Substitutions in a nanobody against a KTSC domain-containing protein

The target is a bacterial KTSC domain-containing protein: MEVYMNLGRGSGVAAYEIGQGAITVQFKDGAMYLYNNQSAGQANIIEMQRLARAGQGLNSFISRVVRKAYAEKLR

The starting nanobody, numbered sequentially along its chain: QVQLVESGGGLVQVGGSLRLSCVVSGSISSTYSTGWYRQAPGKRREMVADIFSSGMTSYAGSVKGRFTISRDNAKKTSYLQMNNVKPEDTGVYYCRLIDSRVYWGQGTQVTVSS

This is the structural model for those sequences.
Amino acid sequence: MEVYMNLGRGSGVAAYEIGQGAITVQFKDGAMYLYNNQSAGQANIIEMQRLARAGQGLNSFISRVVRKAYAEKLR
Amino acid sequence: QVQLVESGGGLVQVGGSLRLSCVVSGSISSTYSTGWYRQAPGKRREMVADIFSSGMTSYAGSVKGRFTISRDNAKKTSYLQMNNVKPEDTGVYYCRLIDSRVYWGQGTQVTVSS
């Protein structure tokens, strides 16, 4: 897991882990979700990975575009 | 095809130690996380410990200071060292692996006796 820099401030995302065609996102409430190409689509996964590395916009993108398209709720 | 095989479970006395192993077979991403979960009779499966590809670890509060998770990437194996075990540690212990998908092992029974 890598700490999300949260440059936009007020994000609900705490940490992330980037995998091949996948991303695991941990939220500040402790919930963890796996997203992958199959659940969210390759374009969305690429954008999530870019936003995670950039440190802003990830929570907003999940809320508006990805919504509930996770492969699995881990926690 | 990915398979997780747990081993090392069995009977252990209160205060004793036990080491669980989880061997991964098949093709997985070089970037993966793995962890151990447990389920006691009549209870939900709960997180025990996770170890991420970075080597960072996370533990349930009930096992902190007593259990240690580790991994050997060359052997594609994760370990759970259980020290100072308590009766509430009794249950089936499952290995979980996450790369682009989630994989579960079949579980190994741990029974803590007085």

All structures and outcomes here are computed predictions, and none has been measured in an experiment.

Q: What does S58D/S100A do to the starting nanobody?

A: Predicted affinity increases, and this mutant becomes the running best. The start has no reliable docked position, but now D58 in CDR2 forms a salt bridge with target R75, and A100 in CDR3 hydrogen-bonds through its backbone to target N36. A carboxylate is a natural partner for arginine, though the gain could come from either substitution.

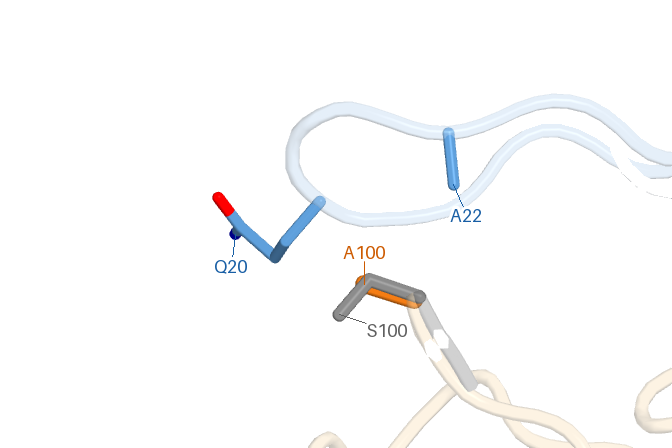
S100A is shown near target Q20 and A22, with the old side chain gray, the new one orange and target residues blue. These views use one predicted model apiece and draw its polar contacts as dashes; only those that persist from model to model count as bonds in the text.

Q: How does T31R/D58G/D99H/A100G compare?

A: It is predicted to diminish binding sharply, with no dependable complex, and is dropped. Binder T31 in CDR1 only grazed target I18, as D99 in CDR3 did target A22 and L34. The likelier costs lie with the glycines: G58 gives up the salt bridge to target R75, and G100 may loosen the backbone that bonded to target N36.

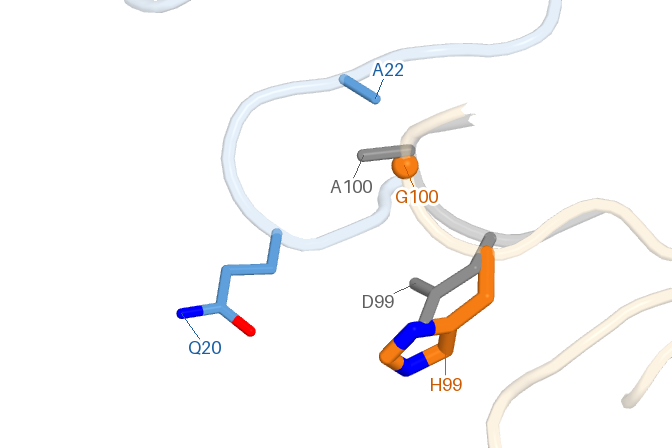
A100G and D99H are shown with target Q20 and A22.

Q: What about Y32F/D50Q?

A: Predicted affinity decreases steeply and the docking becomes uncertain, so neither substitution is kept. Y32 in CDR1 had no lasting contact, whereas D50 in CDR2 formed a salt bridge with target R75. Glutamine is neutral, and this arrangement may depend on the charge it removes.

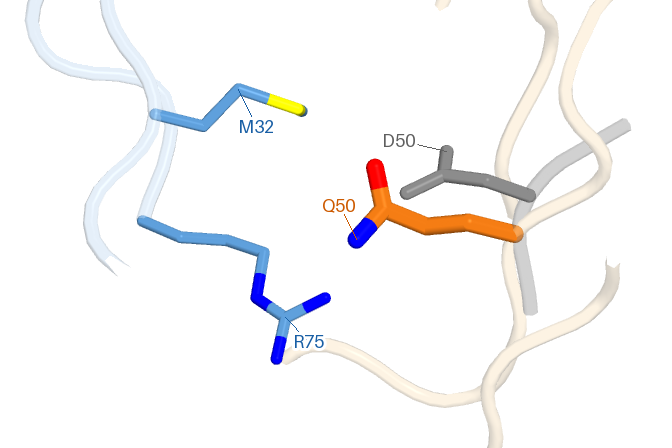
D50Q is shown with target M32 and R75.

Q: What follows from T31P/S54K?

A: The pair is predicted to boost binding and becomes the running best. Where T31 brushed target I18, P31 rests against target G19, whose lack of a side chain allows a close approach. In CDR2, S54 bonded to the backbone of target M1, while the longer, positive K54 reaches a salt bridge with target E2. Either change could contribute.

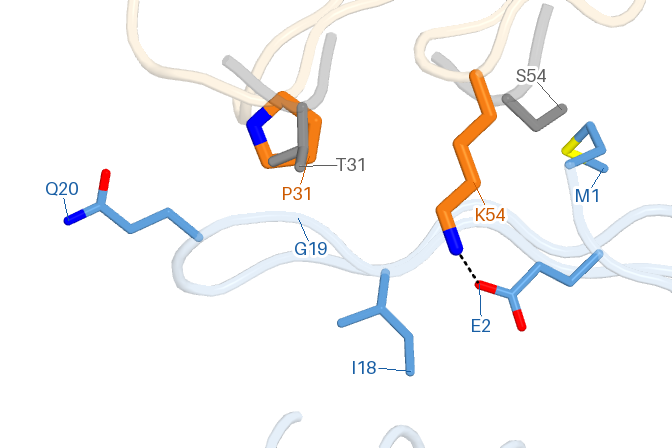
S54K and T31P are shown with target M1, E2, I18, G19 and Q20.

Q: How does S30H/D50Q fare?

A: Predicted affinity decreases greatly, no convincing complex forms, and the running best stands. S30 in CDR1 only skimmed target Q20, while binder D50 again gives up its salt bridge to target R75. With D50Q common to two such losses, that charge seems to matter in the present arrangement.

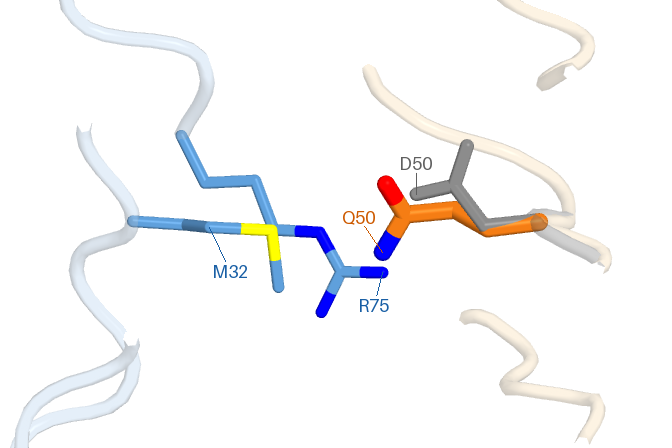
D50Q is shown with target M32 and R75, the mutant overlaid on the earlier design's pose.

Q: What happens with S30H/Y32F/M56D/D99T?

A: Predicted affinity increases, and all four are carried forward. In CDR2, M56 lay against target M1, and D56 instead hydrogen-bonds to that residue's backbone. Binder S33 gains a hydrogen bond to target E17. T99 trades a faint touch on target A22 for one on L34, and neither H30 nor F32 holds a lasting contact. The new hydrogen bonds may explain the gain. That S30H and Y32F are tolerated here adds to the suspicion that D50Q caused the earlier losses.

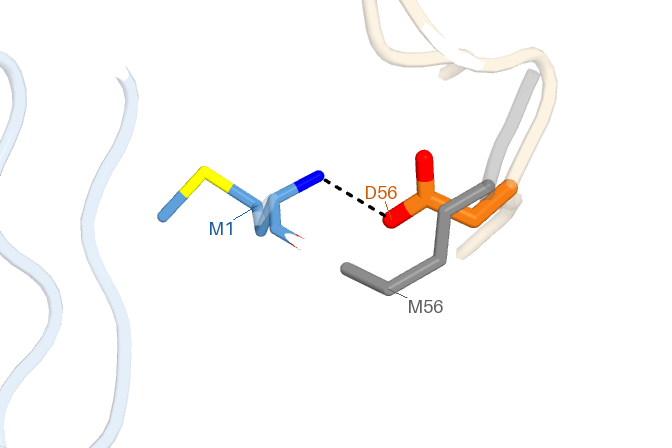
M56D is shown with target M1.

Q: What is the effect of F52Y/S53I in CDR2?

A: This mutant is predicted to diminish binding severely, has no trustworthy placement, and is set aside. Binder F52 nestled against target M1 and M32, and S53 bonded to target E17 through both backbone and side chain. Tyrosine brings a hydroxyl to a greasy methionine patch, while isoleucine removes one that suited the glutamate. Either mismatch could be costly.

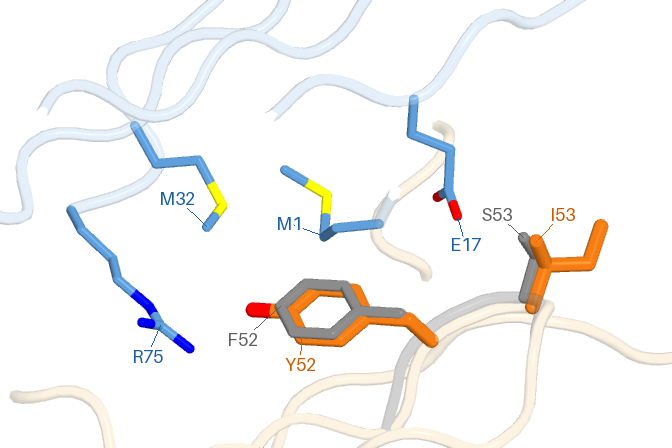
F52Y and S53I are shown with target M1, E17, M32 and R75, the mutant overlaid on the earlier design's pose.

Q: What comes of K54Y/R96F?

A: Predicted affinity decreases markedly, the complex is no longer well defined, and the running best stays. Binder K54 paired with target E2, and R96 in CDR3 lay against target L74 and bonded to its backbone. Tyrosine cannot form the salt bridge, and phenylalanine's side chain cannot donate a hydrogen bond, so the rings probably remove more than they add.

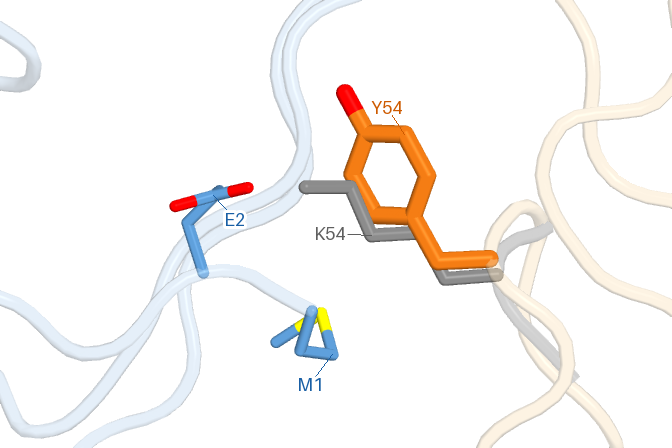
K54Y is shown with target M1 and E2.

Q: And D58F/R96Q?

A: The prediction is a large decrease in affinity, without a settled docking, so the mutant is discarded. F58 lacks the charge that paired with target R75. Q96 can still donate hydrogen bonds, but it is shorter than arginine and may not reach the backbone of target L74. Both substitutions disturb the grip on the target's C-terminal end.

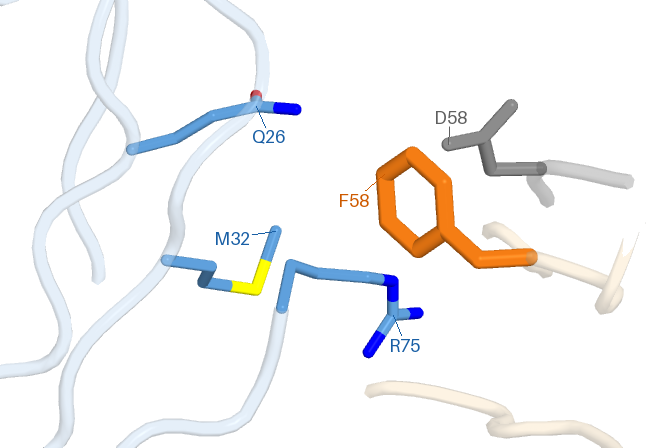
D58F is shown with target Q26, M32 and R75.

Q: What does D56Y/D58A do?

A: It is predicted to diminish binding substantially and is not kept. Here the complex can still be examined. Binder Y56 only brushes target M1, whose backbone D56 had bonded, and A58 only brushes target R75, the salt-bridge partner of D58. Binder R96 also slips off the side of target L74. Losing these polar anchors seems to loosen the interface beyond the substituted sites.

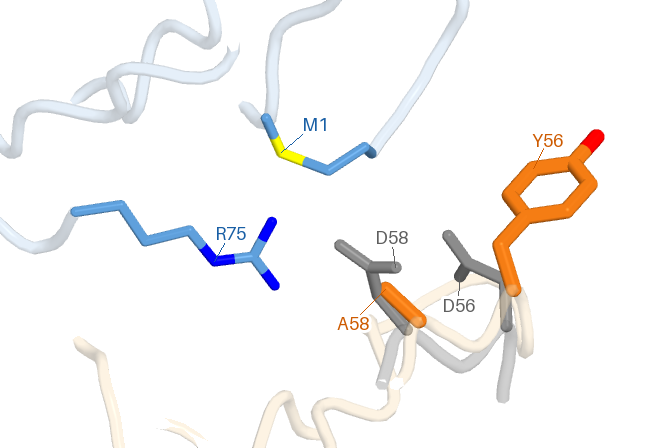
D56Y and D58A are shown with target M1 and R75.

Q: How does F52Y/S53R/R96F/I98M turn out?

A: Predicted affinity decreases heavily, no reliable complex emerges, and the running best is unchanged. Binder F52 met target M1 and M32, S53 bonded to E17, R96 held L74, and I98 in CDR3 sat against L34 and L74. Arginine might seem a good match for the target's glutamate, but it may be too long for a site that serine fits. With so much altered, the cause cannot be singled out.

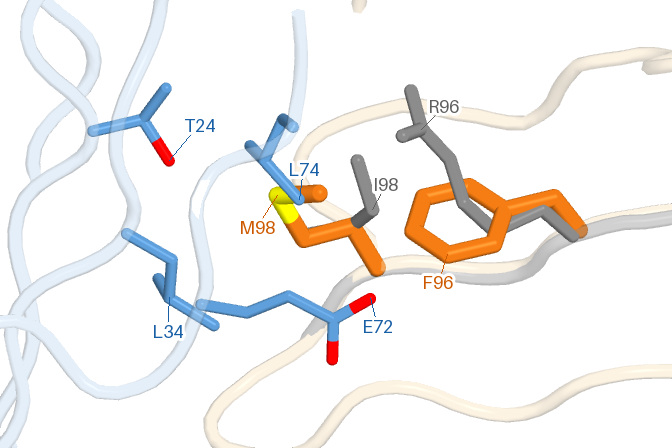
I98M and R96F are shown with target T24, L34, E72 and L74, the mutant overlaid on the earlier design's pose.

Q: What about S53N/I98Y?

A: Binding is predicted to diminish greatly, with the docking left uncertain, and the pair is dropped. N53 remains polar but may not reproduce serine's hydrogen bonds to target E17. Binder I98 offered a compact hydrophobic surface to target L34 and L74, where a large tyrosine may fit poorly.

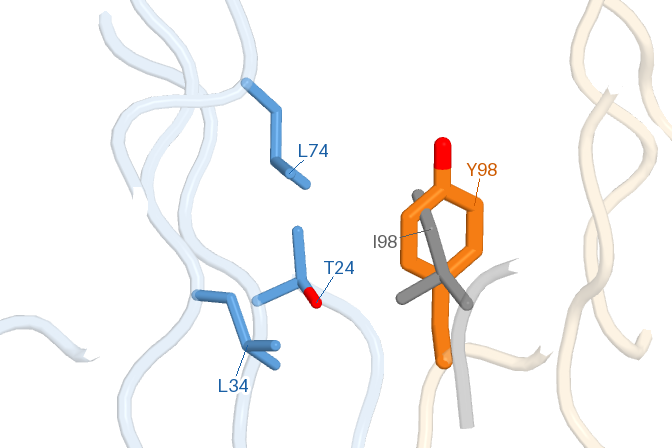
I98Y is shown with target T24, L34 and L74.

Q: What happens with S33Y/S53Y?

A: Predicted affinity decreases sharply, no credible placement remains, and both serines stay. S33 in CDR1 and S53 in CDR2 each hydrogen-bonded to target E17. Tyrosine keeps a hydroxyl but carries it at the far end of a ring, probably too far out for the same bonds.

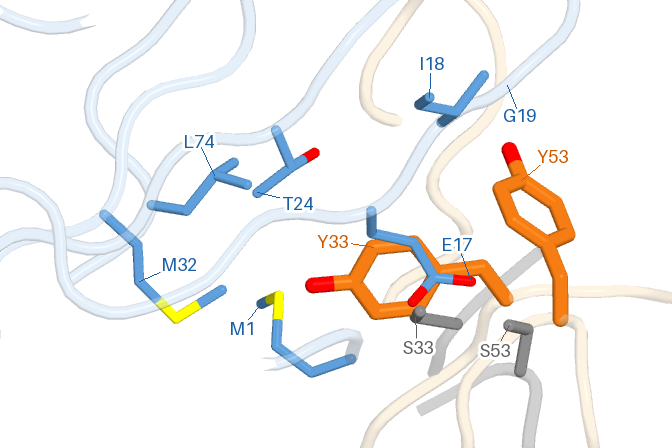
S53Y and S33Y are shown with target M1, E17, I18, G19, T24, M32 and L74.

Q: What is the result of P31I/D50Q?

A: This mutant is predicted to boost binding and becomes the running best. The nanobody shifts on the target. Q50 exchanges the salt bridge to target R75 for a hydrogen bond to the backbone of L74. I31 leaves target G19 and only grazes E17, while binder H30 now lies against both and hydrogen-bonds to E17. In return, binder S33 loses its bond to target E17, and binder M47 and F52 lose contact with target R75 and M1, respectively.

D50Q appeared in two steep predicted losses, so its effect seems to depend on context. P31I, or the substitutions gathered since, may allow an arrangement that no longer needs a charge at binder position 50.

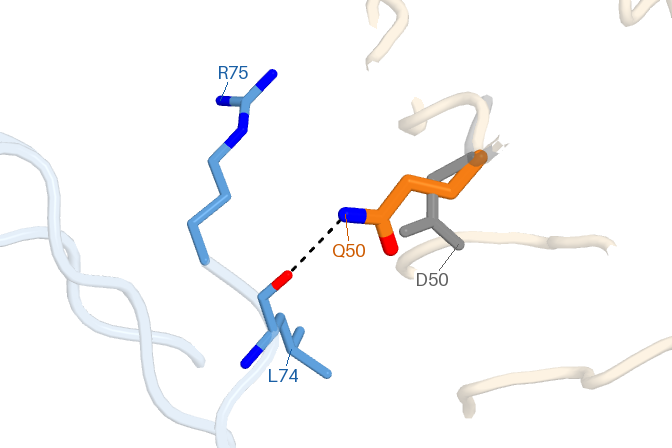
D50Q is shown with target L74 and R75, the old binder overlaid on the new pose.

Q: How does F32L/S53A compare?

A: Predicted affinity decreases by a wide margin, and the running best stands. Binder F32, without a steady partner when introduced, by now spans target E17, I18, G19, A22, T24 and L34. The smaller L32 reaches only E17 and G19, and A53 lacks the hydroxyl that bonded to E17. Binder H30 also loses target E17, and Q50 loses its bond to L74. Binder Y37 picks up the target's L74 backbone, F52 regains M1 and K54 meets E2, but these apparently do not compensate.

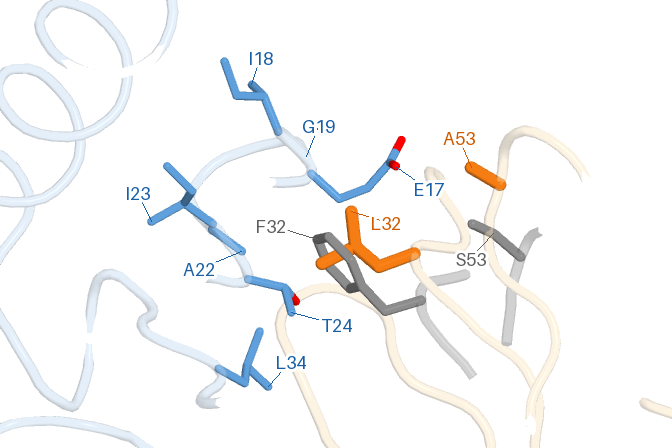
F32L and S53A are shown with target E17, I18, G19, A22, I23, T24 and L34.

Q: What does F32G/S53L/T57V/V102R do?

A: It is predicted to diminish binding drastically, gives no dependable complex, and is discarded. G32 removes the ring that covered the target surface around G19, and L53 has no side-chain donor for target E17. T57 in CDR2 only skimmed target R75, while V102 in CDR3 rested against E72. R102 could in principle pair with that glutamate, but any benefit is hidden by the overall loss.

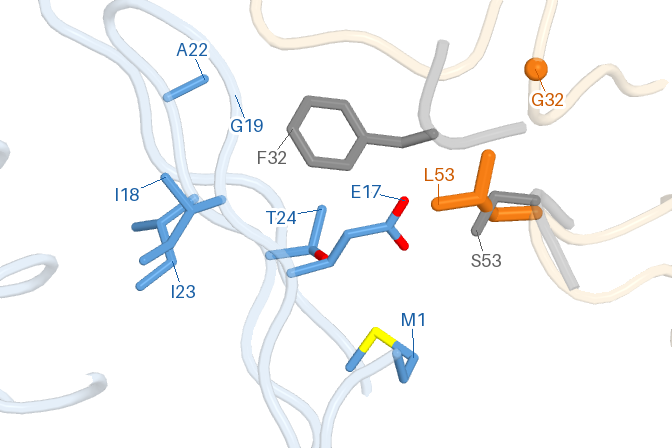
F32G and S53L are shown with target M1, E17, I18, G19, A22, I23 and T24, the mutant overlaid on the earlier design's pose.

The best design overall is the P31I/D50Q mutant, which differs from the start by S30H/T31I/Y32F/D50Q/S54K/M56D/S58D/D99T/S100A. It has a confidently modelled interface and far higher predicted affinity.

Its sequence is: QVQLVESGGGLVQVGGSLRLSCVVSGSISHIFSTGWYRQAPGKRREMVAQIFSKGDTDYAGSVKGRFTISRDNAKKTSYLQMNNVKPEDTGVYYCRLITARVYWGQGTQVTVSS

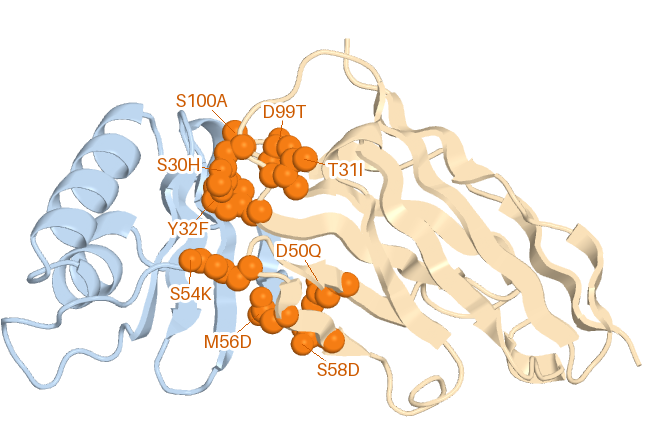
The whole final complex is shown with the target pale blue, the binder pale orange and side chains that differ from the start as orange spheres.

Q: What does this target want from a binder?

A: The predictions favor hydrogen-bond donors at target E17, supplied by binder H30 and the small S53, beside a broad aromatic ring, F32, covering target E17 to G19, A22, T24 and L34. They favor hydrophobic side chains at binder F52, against target M32, L74 and R75, and at I98, against L34 and L74.

Near the target's C-terminus, they favor complementary charges. Binder D56 and D58 form salt bridges with target R75, and R96 forms one with E72, against which V102 also rests. Binder Q50 bonds to the backbone of target L74, and the backbone of A100 bonds to target N36.

The predictions argue against replacing S53, shrinking F32, removing the charge at 58 or 96, or enlarging I98, although each was tried only alongside other substitutions. Binder position 50 needs judging in context: the predictions favor aspartate in the earlier arrangement and accept glutamine in the shifted one.